Scientist: The target is a peptidase from Actinomycetes, possibly just one domain of it: MIDSRQRLFLGSAGLGALPGWMSALPDVPRRAVLVPTAANPLADAPFVLRAVEVLESAGSRVGVLDLECARATQVERALREAELVFVTGGYAMFLLEHVRRTGFDQIVSDAVRGGSLSYAGISAGAALAGPDLEHLRDADDPGTVASSRGLGLVPFVVLAHRDRGRAARHDRLAAEHGDPSRFVSLSDDQAVAVTGTAWELLSSP

The starting nanobody, numbered sequentially along its chain, is: DVQLQESGGGLVQAGGSLRLSCAASGSISSFYLVGWWRQAPGKEREFVARINSRGSITLADSVKGRFTISIDSAENTLALQMNRLKPEDTAVYYCFALRFGLYWGQGTQVTVSS

Co-folded model of the target and the binder:
Amino acid sequence: MIDSRQRLFLGSAGLGALPGWMSALPDVPRRAVLVPTAANPLADAPFVLRAVEVLESAGSRVGVLDLECARATQVERALREAELVFVTGGYAMFLLEHVRRTGFDQIVSDAVRGGSLSYAGISAGAALAGPDLEHLRDADDPGTVASSRGLGLVPFVVLAHRDRGRAARHDRLAAEHGDPSRFVSLSDDQAVAVTGTAWELLSSP
Amino acid sequence: DVQLQESGGGLVQAGGSLRLSCAASGSISSFYLVGWWRQAPGKEREFVARINSRGSITLADSVKGRFTISIDSAENTLALQMNRLKPEDTAVYYCFALRFGLYWGQGTQVTVSS
């Protein structure tokens, strides 16, 4: 029986644990694709270039795959050539709109479950790996989606930025759901590393 | 393969102006990000200015109101206009661009004398 061989890094903000996680993968990724699409509506997104710098310092050559501008065939080609995909934060519904439009969701889900592609995500990009992004909807999010379903690679929803005044909201969401494992609330110096069906909390300042 | 080449650095008295240019071997307007960083001796490199793919401009707080960043599409260059220069602006200035990799120029020295 073939089990899922997926590897995911799902963080709130800090990338401090990302290089160590990359070096522990079966093969250190030499080609990474960075998806900055969630950040495109922001006037300033310094975390995009910071992510490029961290990925390159960890040994990956980074290419930008902007789903807002990409056609499906371009997405397929970029992901076929990549060993790691990194999805930045920003507007979750805007990200999801283009994830669906381009077929990114199907390609990434298949490749990550099969173990040929590793997934890293921060904030909205971390939540994308989960079952549903509804609780990340922002009033000024320009994205339009028929469904808020995520990639479903993990059974939990990452709730980022707990230490930015969101702890009470995160705790209410977890309490209302009834299954305490449905939500993983992360402070900015935290990430989750996933191997197959197992996961662990990491310090990632 | 993208090559970036800075020019326009030099020695200037405090209060003066300089204009830096960065020539690119590929179309500068097609990059996801283009911009300028600087590094003074013994210091970490410091963000100065950038333009994103939507044309939005971000300037570091330390240079707001004094520096202007622009793209000249006809010349295929990125420019940094630096006014009211201070000795603290002394550094090597680097052009950068991001698309299929992060590309850097070789740097141009700016020295501001008091």

Colleague: All structures and binding effects here are predicted by computation, not measured in a laboratory.

Scientist: The first candidate makes F100W and G101Q in the binder's CDR3 loop. F100 has a backbone hydrogen bond to target R61, and G101 pairs backbone to backbone with target V62. What happens?

Colleague: The pair is predicted to impair binding. Both bonds disappear, and the new residues only graze the target's strand, which may be hard to approach with bulkier side chains at both positions. The starting design stays the baseline.

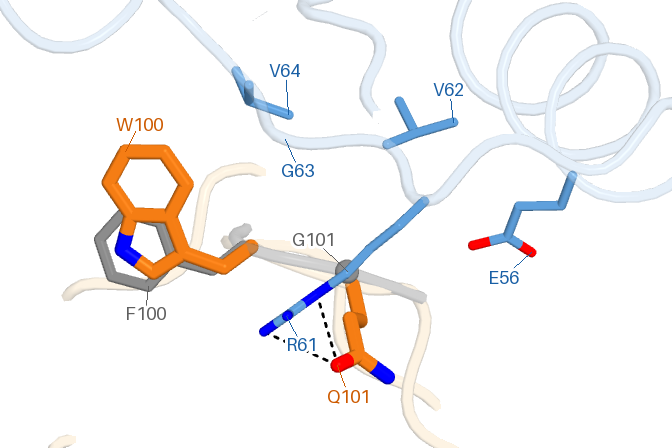
F100W and G101Q near target R61 through V64, with old side chains gray, new ones orange and target residues blue. The close-ups each come from a single predicted structure, whose polar contacts are dashed; the description keeps to bonds found in a majority of the models.

Scientist: What about L33V, R50W, F96M and L102R? L33 brushes target L49, F96 rests against it, and R50 forms a salt bridge with target D44. L102 touches target L49 and V52, its backbone bonding to E56.

Colleague: Computed binding goes down. R102 gains salt bridges to target E53 and E56, and W50 reaches L49, but V33 and M96 make no lasting contact. The new charge pairs may not repay the lost hydrophobic packing and D44 bridge.

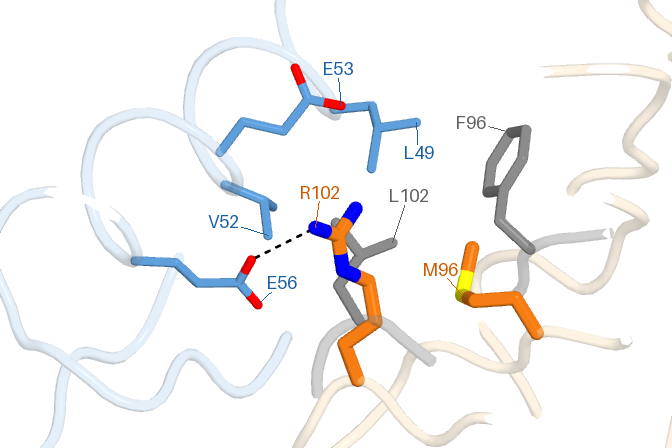
L102R and F96M beside target L49, V52, E53 and E56.

Scientist: And L33M in CDR1 with R50I in CDR2, replacing that light touch on target L49 and the bridge to D44?

Colleague: Computed binding is about the same, so the baseline stands. M33 settles against target V48 and L49, and I50 against L49, while binder G101 loses its backbone bond. New packing on the target's helix plausibly offsets the lost polar contacts.

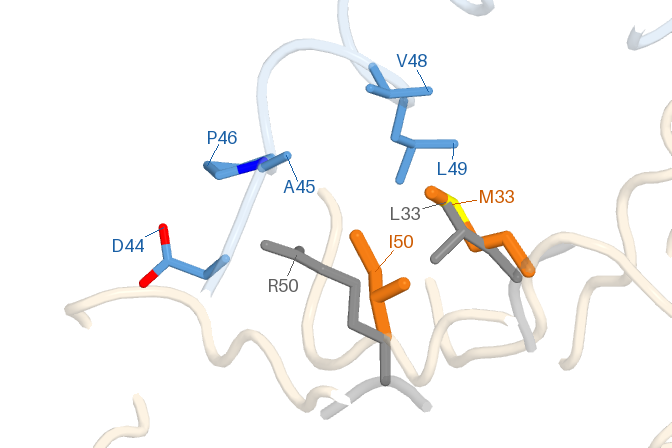
R50I and L33M near target D44, A45, P46, V48 and L49.

Scientist: Suppose R50L replaces the arginine paired with target D44, and L98V shortens the leucine lying against target V52 and V64.

Colleague: The calculation strongly disfavors that and finds no reliable placement for the binder. Valine may be too short to span that hydrophobic patch, though R50L could also be responsible.

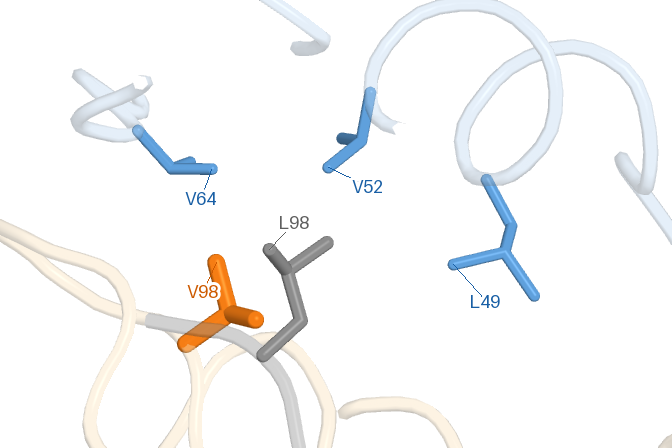
L98V with target L49, V52 and V64.

Scientist: Next come T58L, R99N, F100Y and G101N. T58 touches and hydrogen-bonds to target D44, while the other three use their backbones to bond to target V64, R61 and V62, respectively.

Colleague: Predicted binding hardly moves, and the baseline is retained. L58 meets target P46, Y100 hydrogen-bonds to Q74, and N99 keeps the V64 bond. N101 only skims the strand, and binder R50 loses its salt bridge. Gains and losses seem to cancel.

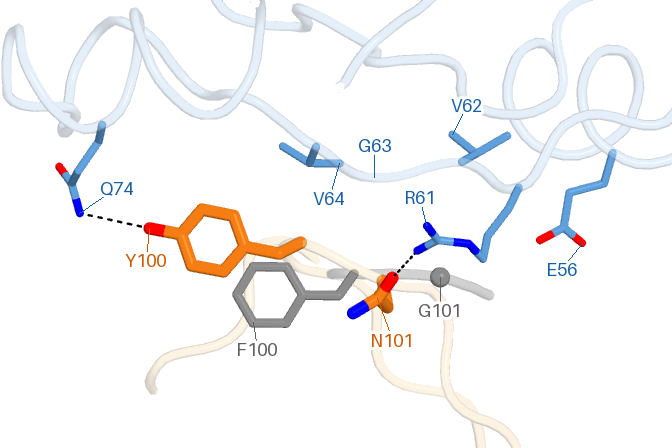
F100Y and G101N near target R61 through V64 and Q74.

Scientist: How do T58V and L102T fare? T58 bonds to target D44, and L102 covers target L49 and V52.

Colleague: They are predicted to impair binding, and the docking becomes uncertain. A small polar threonine might cover those hydrophobic residues poorly, but the two effects can't be separated.

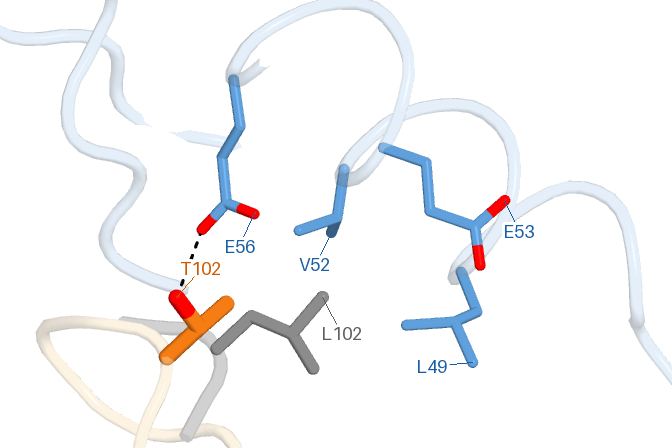
L102T beside target L49, V52, E53 and E56.

Scientist: Take F96L, R99V, G101I and L102I, all in CDR3. F96 and L102 lean on target L49, while R99 and G101 pair with the backbone of target V64 and V62.

Colleague: Computed binding falls sharply, with no trustworthy pose. Valine and isoleucine branch close to the backbone, so adding several could distort the loop.

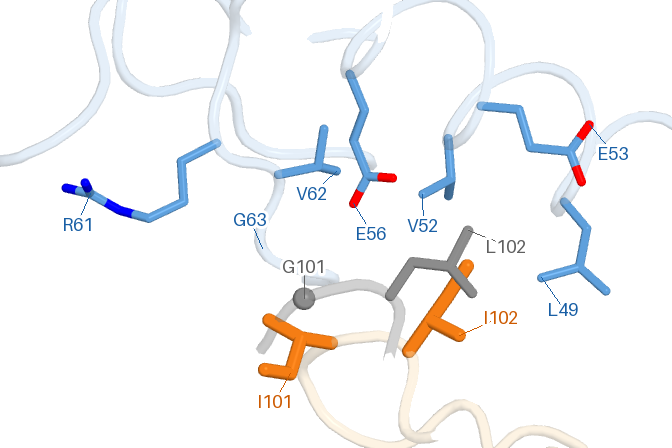
L102I and G101I near target L49, V52, E56 and V62.

Scientist: Another candidate combines R54K, T58V, G101A and L102F. R54 touches target N40 and forms a salt bridge with E68. The others contact target D44, V62 and the helix around V52, respectively.

Colleague: It is heavily disfavored by the calculation, which cannot settle on a complex. With both CDR2 and CDR3 altered, the cause is unclear.

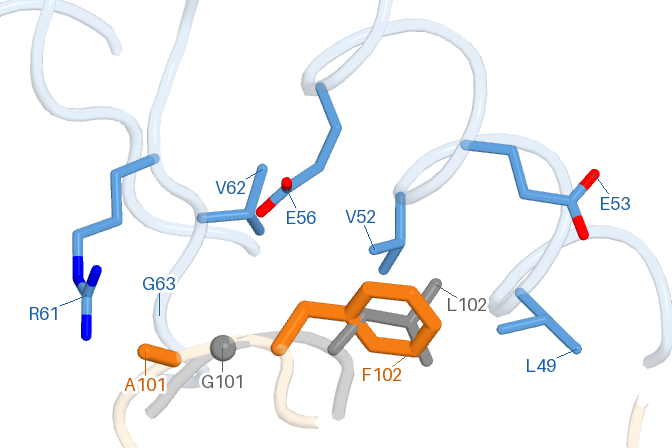
L102F and G101A near target L49, V52, E56 and V62.

Scientist: What if R50T is paired with G101I, changing the partners of target D44 and V62?

Colleague: That is predicted to impair binding severely, and no convincing arrangement emerges. Threonine cannot form the salt bridge, and isoleucine may crowd the target's strand.

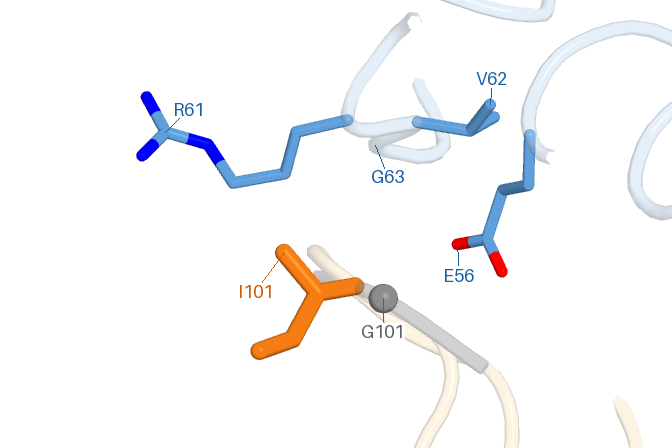
G101I with target E56, R61, V62 and G63.

Scientist: Consider Y32R, L33I, N52D and R99L. Y32 sits against target P36 and V64 and hydrogen-bonds to N40. L33 grazes target L49, N52 grazes L42 and A43, and R99 bonds to V64's backbone.

Colleague: Computed binding drops steeply, leaving the binder's position unresolved. Losing tyrosine, which offers both a ring for packing and a bonding hydroxyl, is a plausible cause, though not an isolated one.

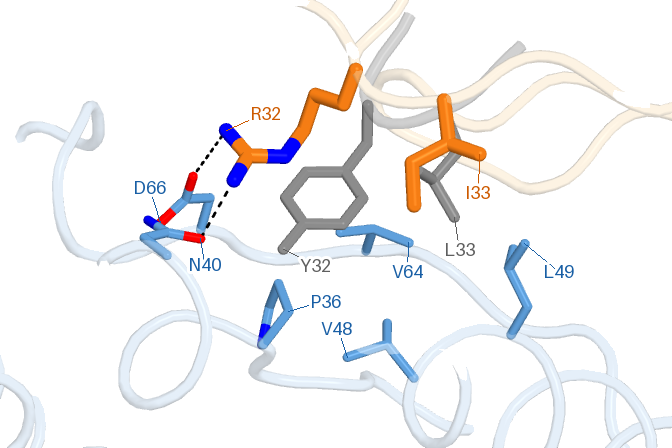
Y32R and L33I near target P36, N40, L49 and V64.

Scientist: And T58V with R99G? T58 has its hydrogen bond to target D44, and R99 its backbone bond to target V64.

Colleague: This pair is predicted to improve binding and becomes the baseline. V58 still touches D44, G99 keeps the V64 bond, and binder Y32 gains contact with target D66. Yet binder R50 loses its salt bridge, G101 its backbone bond and L102 its contact with L49, so contacts explain the gain poorly. Glycine may let the loop settle more comfortably.

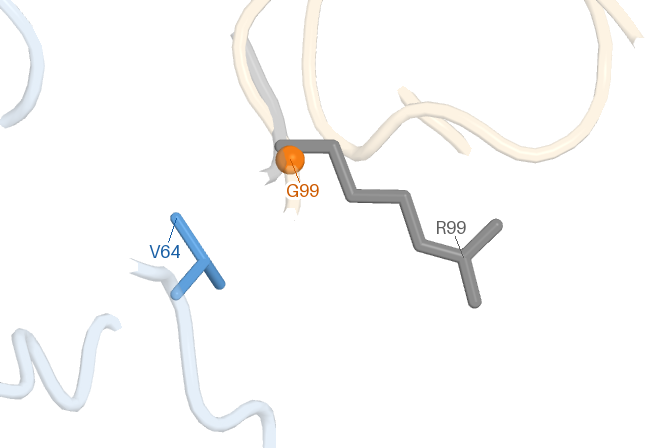
R99G beside target V64.

Scientist: From there, what do G99N and F100Y do? G99 bonds to target V64, and F100 now just skims target V62 and G63.

Colleague: The calculation disfavors them. N99 keeps the bond and Y100 skims the same residues, so the contacts offer no explanation.

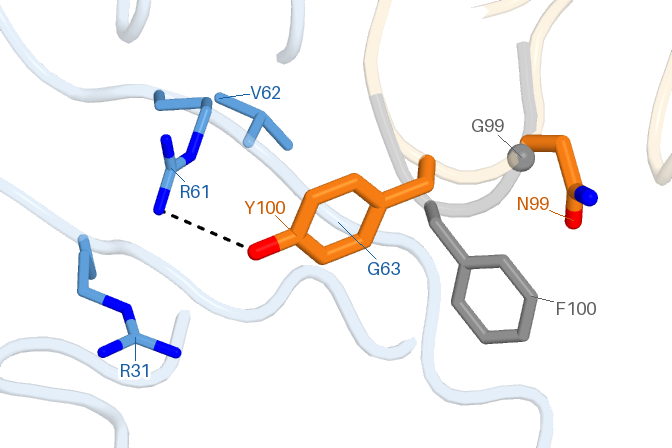
G99N and F100Y near target R31, R61, V62 and G63.

Scientist: How about R54H and S56W in CDR2? R54 touches target N40 and pairs with E68, and S56 hydrogen-bonds to the backbone of target A43.

Colleague: Computed binding declines. W56 lies against target L42 and A43 and bonds to L42's backbone, and binder R50 regains its D44 bridge. H54 keeps N40 but loses E68, a loss that may outweigh those gains.

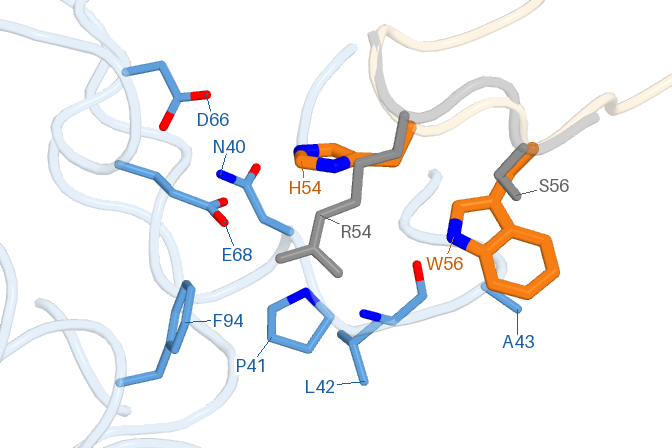
R54H and S56W near target N40, L42, A43 and E68.

Scientist: Then R54L with L102Y? R54 has that bridge to target E68, and L102 now rests on target E56.

Colleague: They are predicted to impair binding greatly. Y102 touches target V52 and E56, while binder L33 slips off L49. L54 touches E68 but cannot balance its charge, again suggesting that the salt bridge matters.

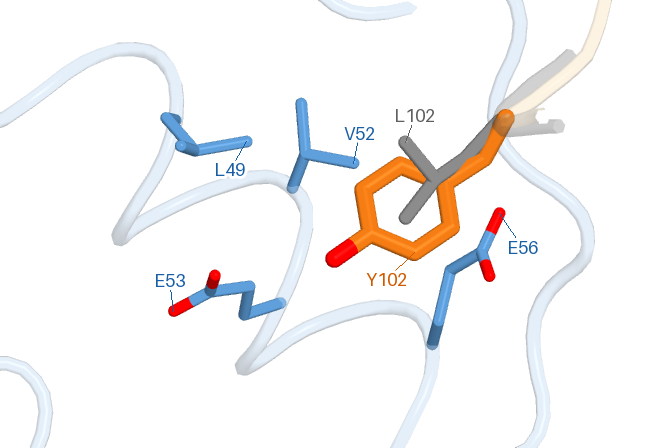
L102Y beside target L49, V52, E53 and E56.

Scientist: What follows from F100Y and L102G, given F100's slight contact with target V62 and G63, and L102's packing against target E56?

Colleague: Computed binding goes far down, with no dependable binding geometry. Glycine leaves no side chain to meet the helix and may loosen the loop, though tyrosine could contribute too.

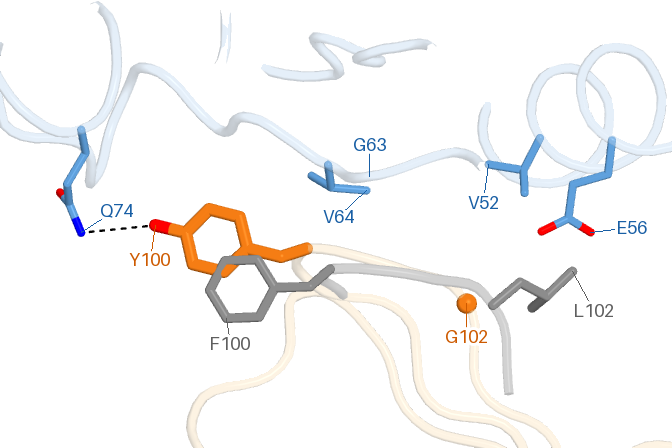
F100Y and L102G near target V52, E56, G63, V64 and Q74.

Scientist: Now R54K and G99S, at the residues that pair with target E68 and with the backbone of target V64?

Colleague: The calculation disfavors them by a wide margin. S99 keeps its backbone bond, but binder Y32 loses target D66. K54 bonds to the backbone of target N40 and no longer bridges to E68. Positive charge alone may not replace arginine's reach and broad bonding tip.

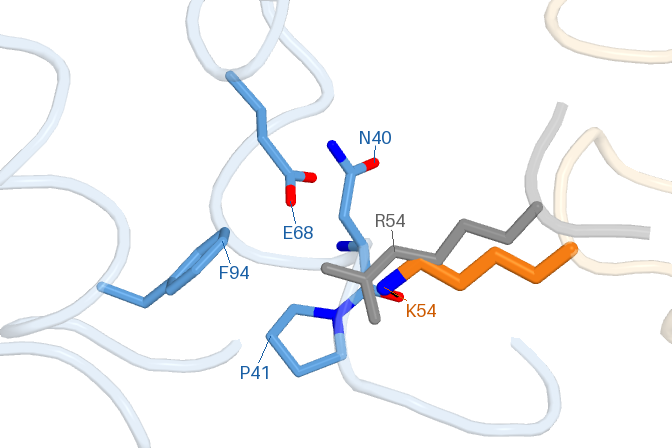
R54K with target N40, P41, E68 and F94.

Scientist: What about G101Q with L102K? G101 now only brushes target V62 and G63, and L102 leans on target E56.

Colleague: Computed binding goes up, making this the baseline. K102 lies along target V52 and E56 and forms a salt bridge with E56, while Q101 barely meets the strand. Elsewhere, binder R50 recovers its D44 bridge and F100 reaches target R31, although Y32 loses its N40 bond. Lysine plausibly suits this spot by combining a hydrophobic stem with a positive tip. Charge is no guarantee, since the L102R candidate also bridged to E56 and was disfavored.

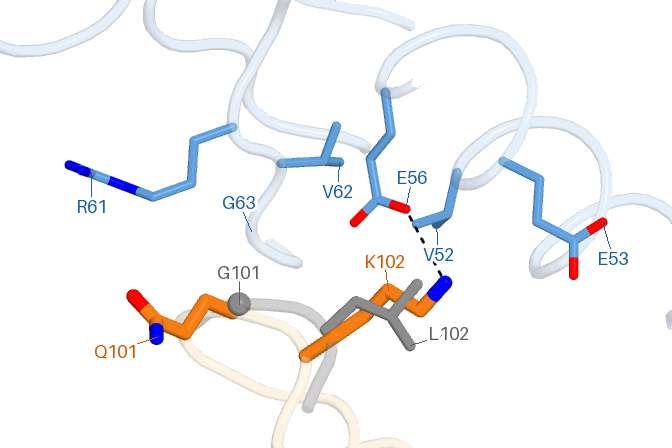
L102K and G101Q near target V52, E56, R61 and V62.

Scientist: And R50I, N52H, S56I and F100W together? R50 pairs with target D44, N52 has no stable contact, and S56 bonds to target A43's backbone. F100 touches target R31 and bonds to it through its own backbone.

Colleague: They are favored by the calculation and carried forward. I50 rests on target A45, H52 on N40 and A43, and I56 on A43. W100 keeps the R31 bond and reaches A78, and binder Y32 recovers its N40 bond. Broader packing around these small alanines probably helps, but no single substitution can take the credit.

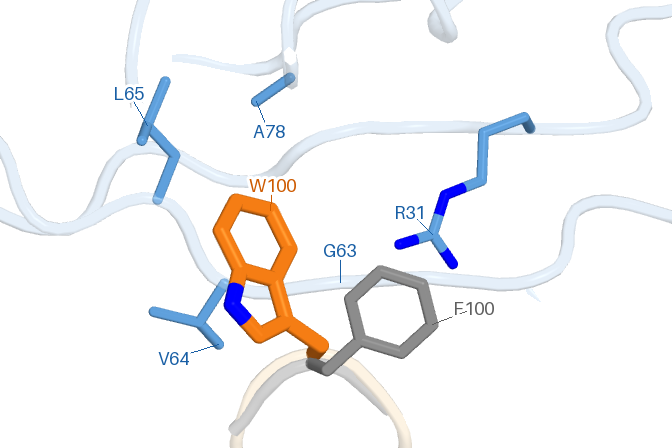
F100W with target R31, G63, V64, L65 and A78.

Scientist: Which design is best overall?

Colleague: That last one, with R50I, N52H, S56I, T58V, R99G, F100W, G101Q and L102K. Its interface is confidently modelled, and it is predicted to bind far better than the start: DVQLQESGGGLVQAGGSLRLSCAASGSISSFYLVGWWRQAPGKEREFVAIIHSRGIIVLADSVKGRFTISIDSAENTLALQMNRLKPEDTAVYYCFALGWQKYWGQGTQVTVSS

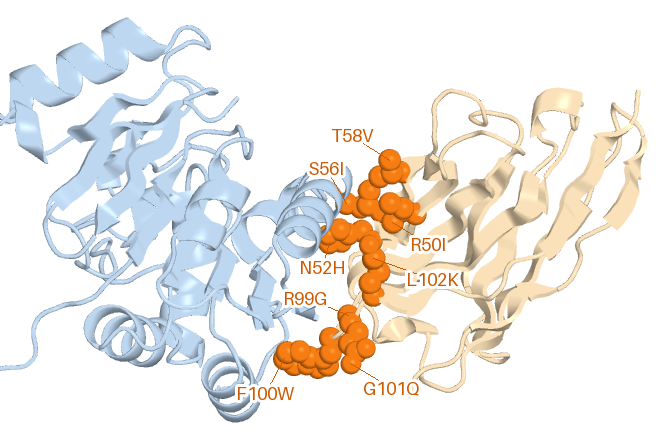
The final complex, with the target pale blue, the binder pale orange and side chains that differ from the start as orange spheres.

Scientist: So what does this target want from a binder?

Colleague: The predictions favor a hydrophobic center, with binder L33, W37 and F96 against target L49, and L98 against V52 and V64. Binder Y32 adds a ring that packs on target P36, V48, V64 and D66, and a hydrogen bond to N40. Around that, they favor arginine at binder position 54 for target E68, lysine at 102 for E56, and I50, H52 and I56 covering the stretch from target N40 to A45. Binder G99 and W100 supply backbone bonds to target V64 and R31, and the tryptophan also packs on A78. The D44 salt bridge appears dispensable.

The calculations argue against replacing binder R54 or Y32, shortening L98, putting isoleucine at 101, or leaving a small residue at 102. Those warnings are inferences from combined substitutions, and context matters: F100W and G101Q are disfavored together on the starting design, yet both belong to the design with the best predicted binding.